Scientist: The target is a UPF0033 domain-containing protein from Rhodospirillales, possibly just one domain of it: MTFVKTKLMIERMEPGKVLEVRLCGAEPLENVPRSIVEMGHRIVSCTAEVPNGAADASHVLVIEKSR

The starting binder is a nanobody, numbered sequentially along its chain: QVQLVETGGGLVQAGGSLRLSCAASGNTSSIIIMGWYRQAPGKQRELVAAIFSDGFPAYADSVQGRFTISRDNAKNAVYLQMNSLTPEDTAVYFCNADVGDGGRYRVDDDYWGQGTQVTVSS

Modelled complex:
Amino acid sequence: MTFVKTKLMIERMEPGKVLEVRLCGAEPLENVPRSIVEMGHRIVSCTAEVPNGAADASHVLVIEKSR
Amino acid sequence: QVQLVETGGGLVQAGGSLRLSCAASGNTSSIIIMGWYRQAPGKQRELVAAIFSDGFPAYADSVQGRFTISRDNAKNAVYLQMNSLTPEDTAVYFCNADVGDGGRYRVDDDYWGQGTQVTVSS
């Protein structure tokens, strides 16, 4: 589900703009960044919101639209 | 917090029409996208239609031309007009809202309704 929403936002963005998406859970944290790269966009960062938290805790994914 | 309430589901014969409604309440000023997803038995939940806060719509290929999403800003509601229904449209339809800051390209959380059953008989 999270990838579908991320895709909706990116499709309307201008190239070079940056999107921030909050992800939580092991499945989205693995699958969303991989799918974004497959679309041809760049992952700027993926950072846990709470340092030293669980590996599947909330992260902020920062994506740059390439084109 | 955002609460979503769906109405309008039911049983309809193939070729018929239904109109789904979703009313949002709570912190609705943070909503940037509202939409409809559906899940048929044994299948993954899929996007049907979405509408951005500025009224721009998006549709799944399978419903393009048959379904229309619209919004009523005064009521914080979205509607899905479903025409030319077929048995393949049978599913539970879920309202969804994404919150964040569209001007800063940020998506924080989402919220879901409990779903409404749509059944299309042949």

Where does it sit?

Colleague: All structures and binding outcomes here are computed, not measured. The nanobody covers a helix carrying target K5, L8, M9 and R12, and a strand running from V18 to R22. Its CDR3 pairs with that strand through backbone hydrogen bonds, CDR1 and CDR2 meet the helix, and framework residues cover target M1, V4 and L8. Each trial is compared with the parent, the best design so far.

Scientist: What does F52Y/Y105D/D108R do to the binder?

Colleague: It is disfavored by the calculation, and no reliable pose emerges. In the parent, binder F52 rests on target L8 and R12, Y105 lies against M13, K17 and L19, and D108 forms a salt bridge with R22. Arginine at 108 might repel R22, but any of the replacements could be responsible.

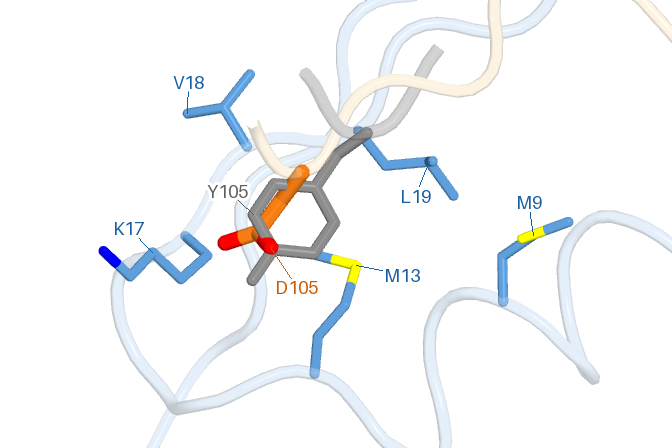
Y105D near target M13, K17 and L19, with the old side chain gray, the new one orange and target residues blue. Here and below, any dashes link polar atoms that lie close in one sampled model; some don't hold up in repeat predictions, and the text doesn't count them.

Scientist: How about F56E/D98N/D108L?

Colleague: The calculation rates it about level with the parent, which stays. Binder E56 trades packing for a salt bridge with target R12. N98 still touches K5 but loses its salt bridge, as does L108 with R22, although L108 keeps packing there and adds a hydrogen bond through its backbone. Binder Y37 leaves target M1. Gains and losses may cancel.

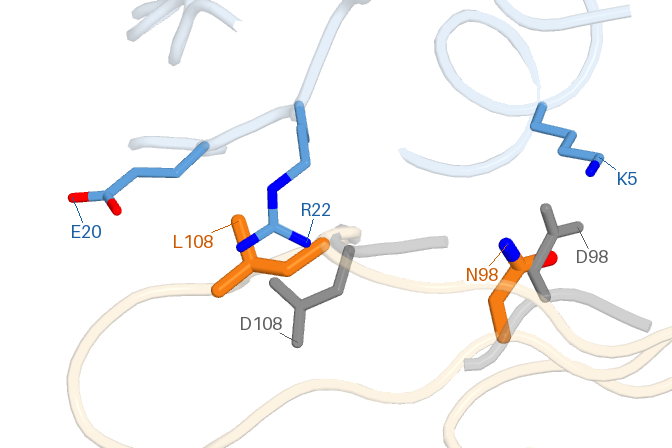
D108L and D98N with target K5, E20 and R22.

Scientist: And D98E alone?

Colleague: The calculation disfavors it. Binder D98, in CDR3, packs against target K5 and pairs with its charge. Glutamate keeps the charge and adds a methylene, yet the complex can no longer be placed with confidence. The extra reach may fit poorly in this parent.

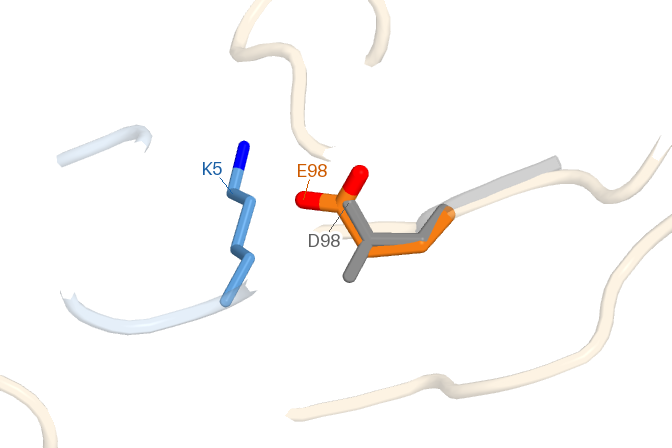
D98E beside target K5, with the variant laid onto the earlier design's pose.

Scientist: What happens with Y105F/D109E/D110W?

Colleague: This trial is disfavored, with no dependable pose. Binder position 105 loses its hydroxyl, and 109, which only grazed target R22, grows longer. Tryptophan cannot reproduce the salt bridge from binder D110 to target K5, a plausible but unisolated cost.

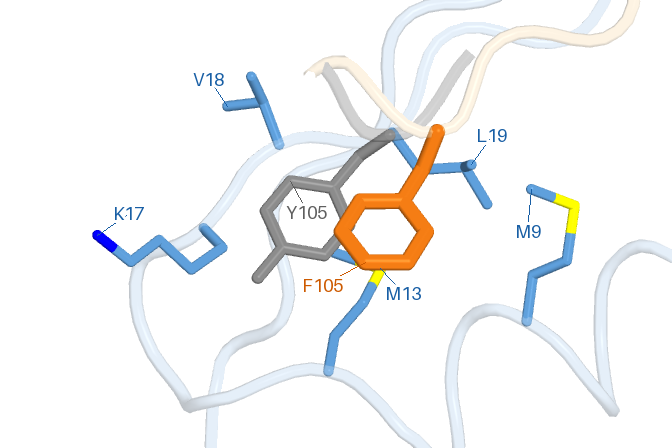
Y105F near target M13, K17 and L19.

Scientist: Suppose Y105F comes in another set, D54Y/Y105F/R106H?

Colleague: That is also disfavored by the calculation, and its pose is uncertain. Besides the hydroxyl at 105, it removes the binder acid that pairs with target R12, and shortens R106, which lay against target E20. Their separate effects are unknown.

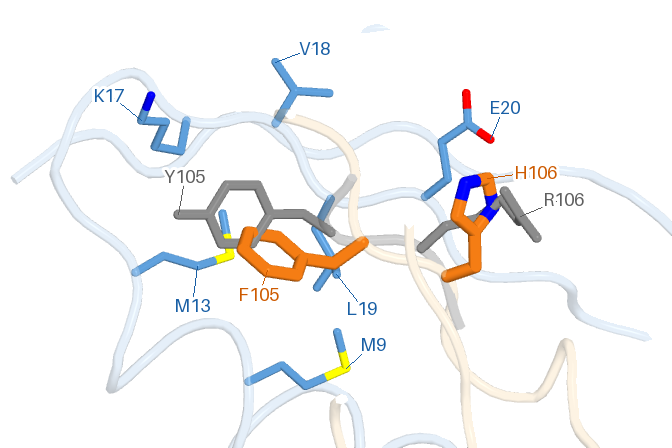
Y105F and R106H near target M13, L19 and E20.

Scientist: How does F52V/R104F/D108E fare?

Colleague: It comes out about even, so the parent stays. Binder V52 still reaches target L8 and R12, and F104, like the arginine, hardly meets V18. E108 has a hydrogen bond from its backbone to R22 in place of the old salt bridge and packing. Target K5 loses its bridge to binder D110 but gains contacts with I33, Y37 and A50, while Y37 leaves M1.

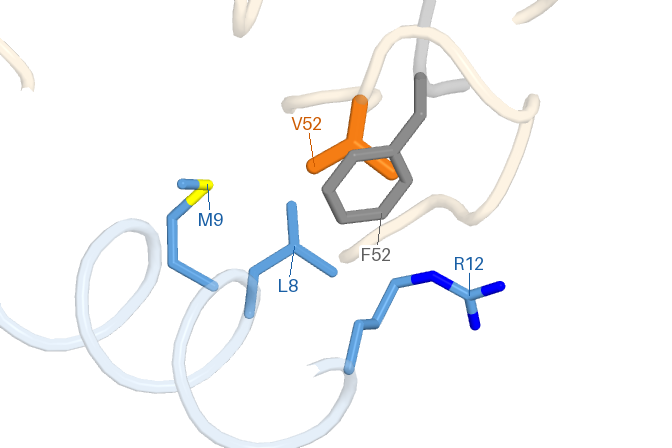
F52V with target L8, M9 and R12.

Scientist: What about I32V/N96R/Y105I?

Colleague: The calculation disfavors it and finds no trustworthy pose. Binder I32 and N96 only brushed target M9 and K5, respectively. Arginine at 96 could bring positive charge too near K5, while isoleucine changes the shape of the strand-pairing residue 105.

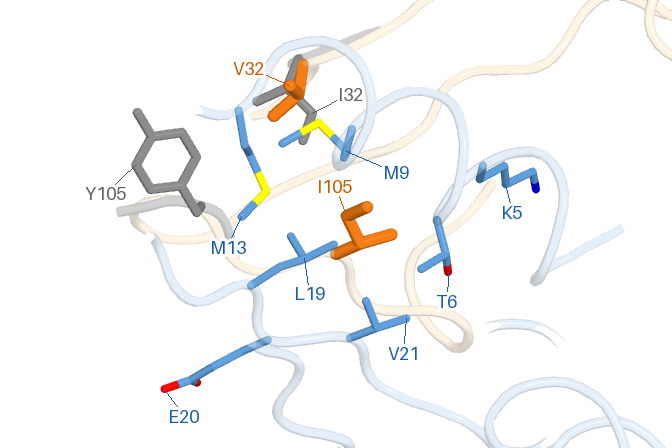
Y105I and I32V near target M9, M13 and L19, with the variant laid onto the earlier design's pose.

Scientist: And T28I/G103R/V107M?

Colleague: This one is strongly favored by the calculation and becomes the parent. Binder V107 packed against target M9. Methionine also reaches K5 and V21, keeping the backbone hydrogen bonds to E20 and R22. Its long, flexible, nonpolar side chain plausibly fills the space between helix and strand. Positions 28 and 103 make no steady target contact before or after, but could contribute indirectly.

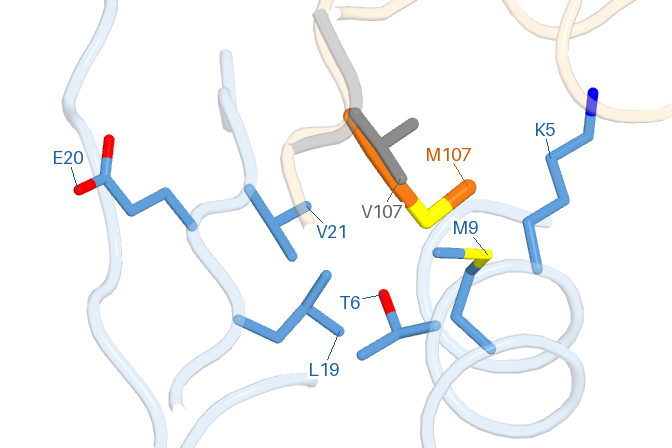
V107M among target K5, M9 and V21.

Scientist: What does Y105N do on that parent?

Colleague: The calculation favors it, and it is carried forward. Binder N105 gives up tyrosine's contact with target K17 but retains M13, L19 and the backbone pairing with E20. Its amide adds a hydrogen bond to the backbone of V18. This strand edge seems to suit a small hydrogen-bonding side chain better than a ring.

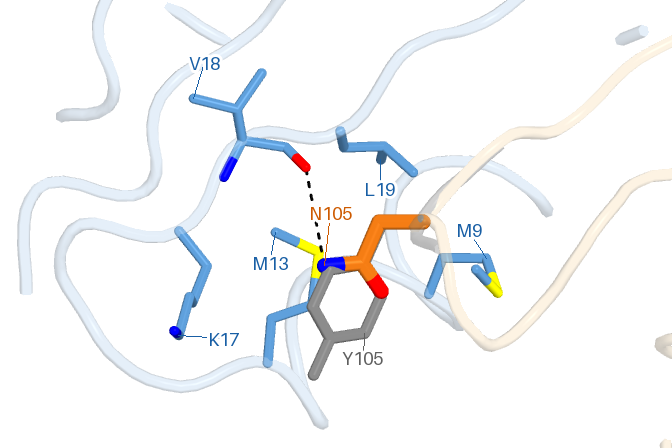
Y105N with target M13, V18 and L19.

Scientist: How is S30R/I32L/F56S judged?

Colleague: It is disfavored. Binder position 30 still has no steady contact, L32 largely withdraws from target M9, and S56 scarcely reaches R12, where phenylalanine packed. Binder N105 also loses M13, though R104 gains a salt bridge with E20. Reduced cover over the helix may outweigh that gain.

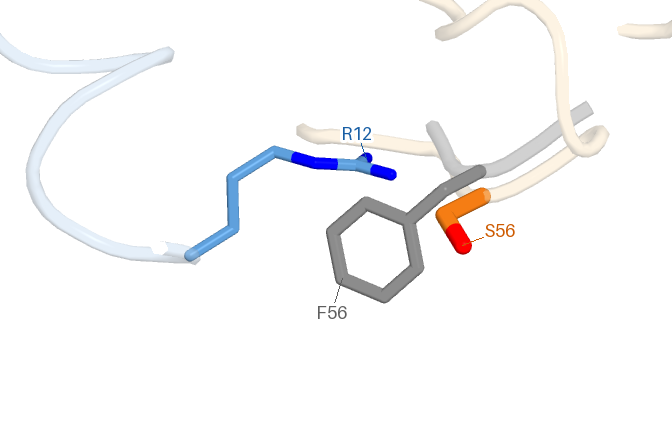
F56S beside target R12.

Scientist: What comes of F56W/D109R/D110S?

Colleague: The calculation strongly disfavors it. Binder W56 still packs on target R12. But D109, which in this parent forms a salt bridge with R22, becomes a positive charge close to that arginine. S110 offers K5 a hydrogen bond in place of a salt bridge, and binder R106 loses target V60. Poorer charge matching is a likely cause.

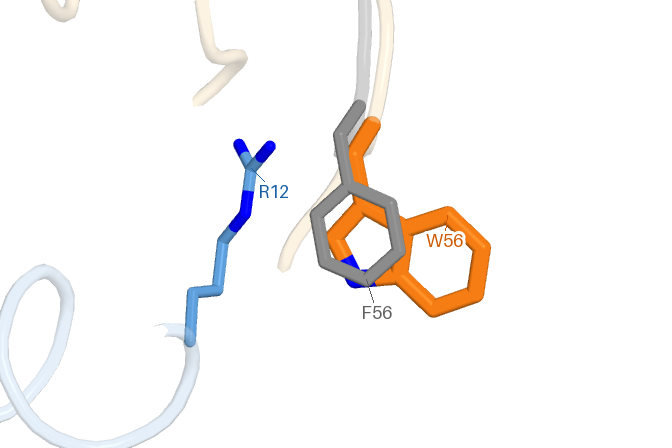
F56W beside target R12.

Scientist: And D98W/R106N/D109Y?

Colleague: It is heavily disfavored, leaving no credible pose. In the parent, binder D98, R106 and D109 form salt bridges with target K5, E20 and R22, respectively, and R106 also packs on V60. Every replacement is neutral, so lost charge pairing probably matters, though added bulk could too.

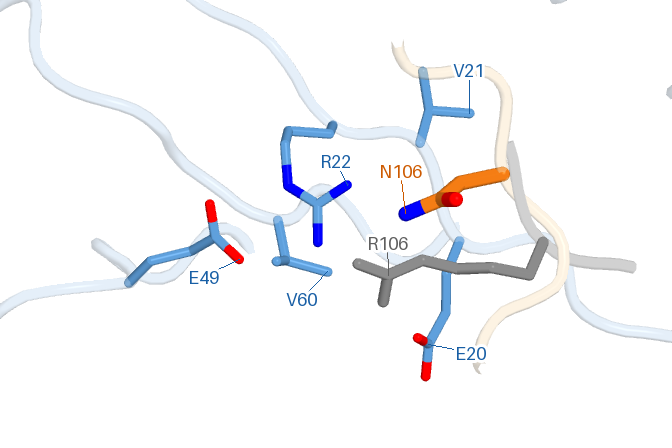
R106N near target E20, R22 and V60.

Scientist: Where does F52S/N96Q/R106Y land?

Colleague: It is disfavored by a wide margin, and the pose shifts. Binder S52 keeps little of phenylalanine's packing on target L8, M9 and R12. Y106 lies against R22, abandoning V60 and the E20 salt bridge, and N105 loses its hold on M13, V18 and L19. Q96 preserves a hydrogen bond to K5 and binder Y37 adds one, apparently too little to compensate.

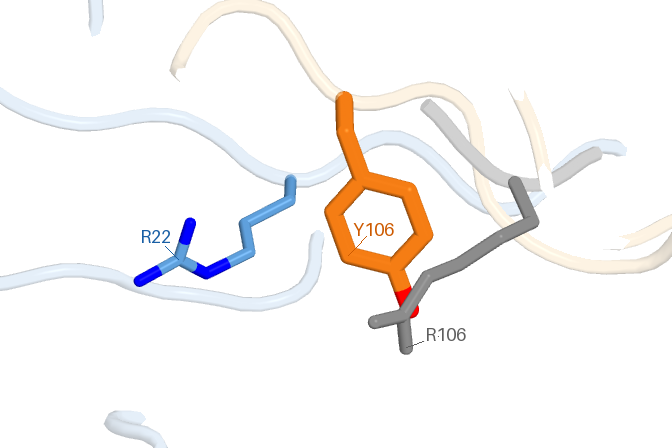
R106Y beside target R22, with the old binder laid onto the new pose.

Scientist: What about F56D/M107I/D108I?

Colleague: The calculation disfavors it strongly. Binder D56 swaps packing for a salt bridge with target R12, and position 108 barely meets R22 either way. I107 keeps the backbone pairing and touches K5 and M9, but misses V21, while R106 loses V60. This fits the idea that 107 needs methionine's reach, without isolating it.

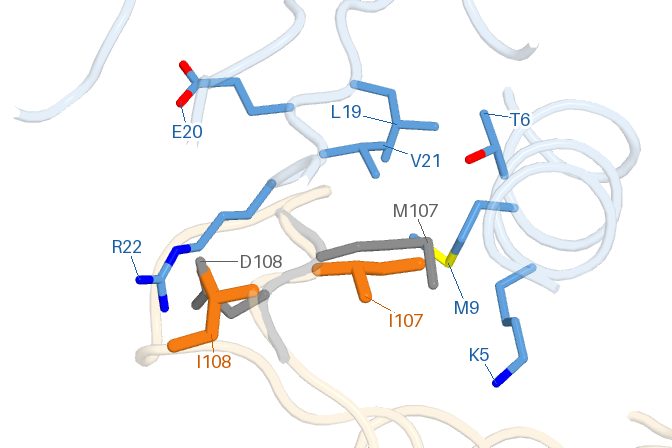
M107I and D108I with target K5, M9, V21 and R22.

Scientist: How does I32L/D98E/G102A turn out?

Colleague: It is favored by the calculation and becomes the parent. Binder E98 keeps the packing and salt bridge with target K5, L32 eases off M9, and A102 has no steady contact. Elsewhere, M107 extends to T6 and L19 and R104 pairs with E20, while N105 loses M13. CDR3 may be settling differently. D98E was disfavored alone and I32L appeared in a disfavored set, so context seems to matter, and no single replacement earns the credit.

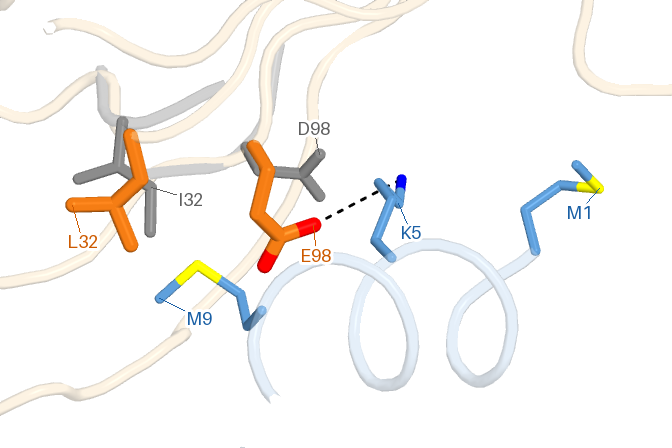
D98E and I32L with target M1, K5 and M9.

Scientist: What follows from F56N/R104S/M107R?

Colleague: A strongly disfavored design, with no reliable pose. It removes the binder's ring from target R12 and the R104 salt bridge with E20. It also puts a charge where M107 sat among K5, T6, M9, L19 and V21, a largely nonpolar space that arginine probably suits badly.

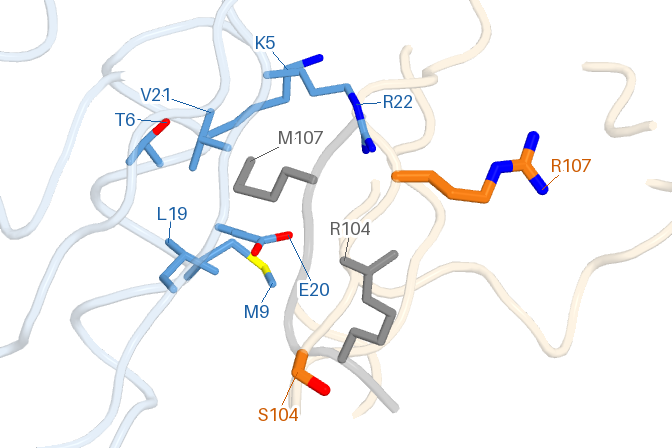
M107R and R104S near target K5, M9, E20 and V21.

Scientist: And N105F alone?

Colleague: The calculation disfavors it. Binder F105 still packs on target L19 and pairs with the E20 backbone, but its ring cannot hydrogen-bond to the V18 backbone. Together with Y105N, this suggests that the amide's bond is valuable.

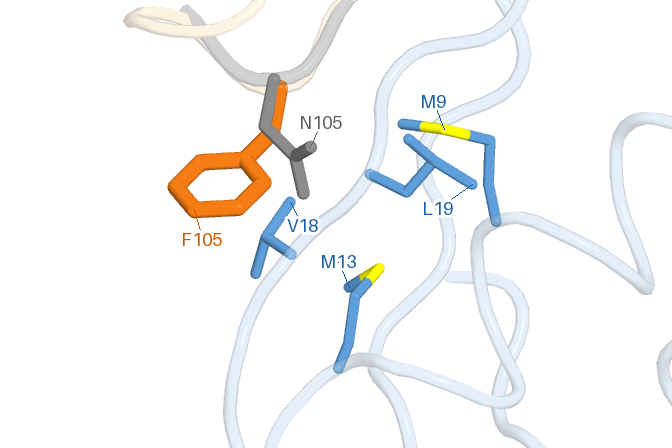
N105F with target V18 and L19.

Scientist: What does D108Y do?

Colleague: It is disfavored by the calculation. Binder position 108 only skims target R22 with either side chain, so the contacts do not explain the result.

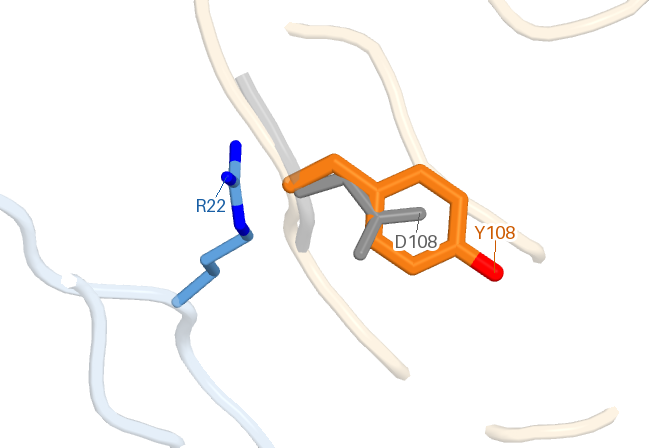
D108Y beside target R22.

Scientist: How about N96W/R106H/D108W?

Colleague: This trial is sharply disfavored and yields no convincing pose. Binder N96 had a hydrogen bond to target K5, and R106 packed on V60 while bridging to E20 and E49. Histidine is shorter and mostly neutral, so it is unlikely to do the same. Tryptophan also adds bulk at 96 and at the marginal contact 108.

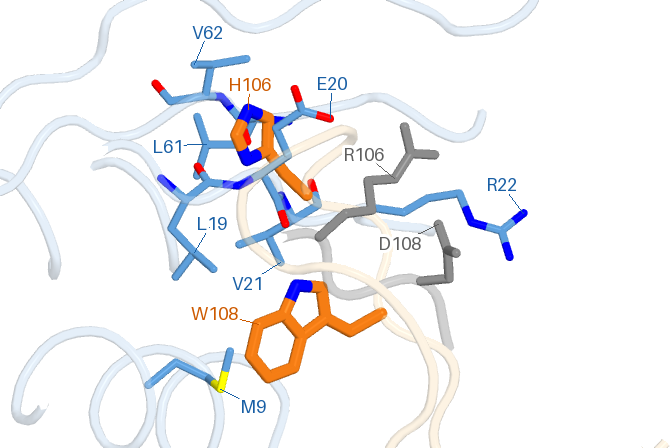
R106H and D108W near target E20, V21 and R22, with the variant laid onto the earlier design's pose.

Scientist: Which design is best overall?

Colleague: The one carrying T28I/I32L/D98E/G102A/G103R/Y105N/V107M. The calculation strongly favors it over the start, and its predicted interface is confident. Its sequence is: QVQLVETGGGLVQAGGSLRLSCAASGNISSILIMGWYRQAPGKQRELVAAIFSDGFPAYADSVQGRFTISRDNAKNAVYLQMNSLTPEDTAVYFCNAEVGDARRNRMDDDYWGQGTQVTVSS

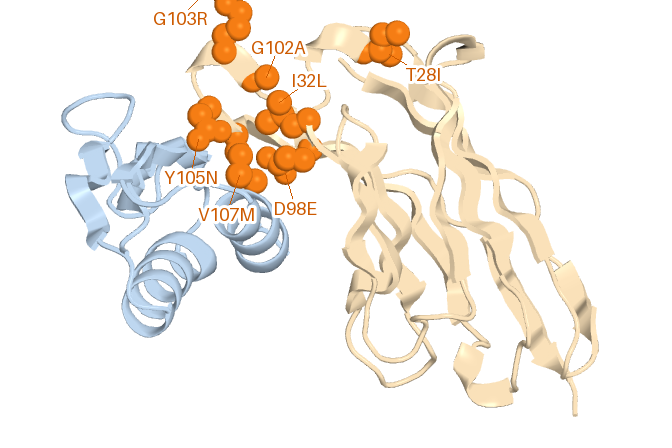
The whole final complex, with the target pale blue, the binder pale orange and side chains that differ from the start as orange spheres.

Scientist: So what does this target want from a binder?

Colleague: The predictions favor a CDR3 that pairs with the backbone of target E20 and R22, with asparagine at binder 105 bonding to V18 and methionine at 107 reaching between helix and strand. The support for N105 is the most direct, since it comes from single replacements.

Around that core, the favored design matches charges. Binder acids at 98 and 110 meet target K5, helped by the amide of N96, while D54 meets R12 and D109 meets R22. Binder R104 pairs with target E20, and R106 with E20 and E49. Nonpolar and aromatic binder residues I33, L47, F52 and F56 cover the helix, and Y37 and W112 cover target M1. There is some latitude, since V52 and E56 each appeared in a design level with its parent.

The predictions argue against rings at 105 and tyrosine at 108. Less certainly, because the replacements came in groups, they discourage positive charge beside target K5 or R22, serine at binder 52 or 56, losing R106, and branched or charged side chains at 107.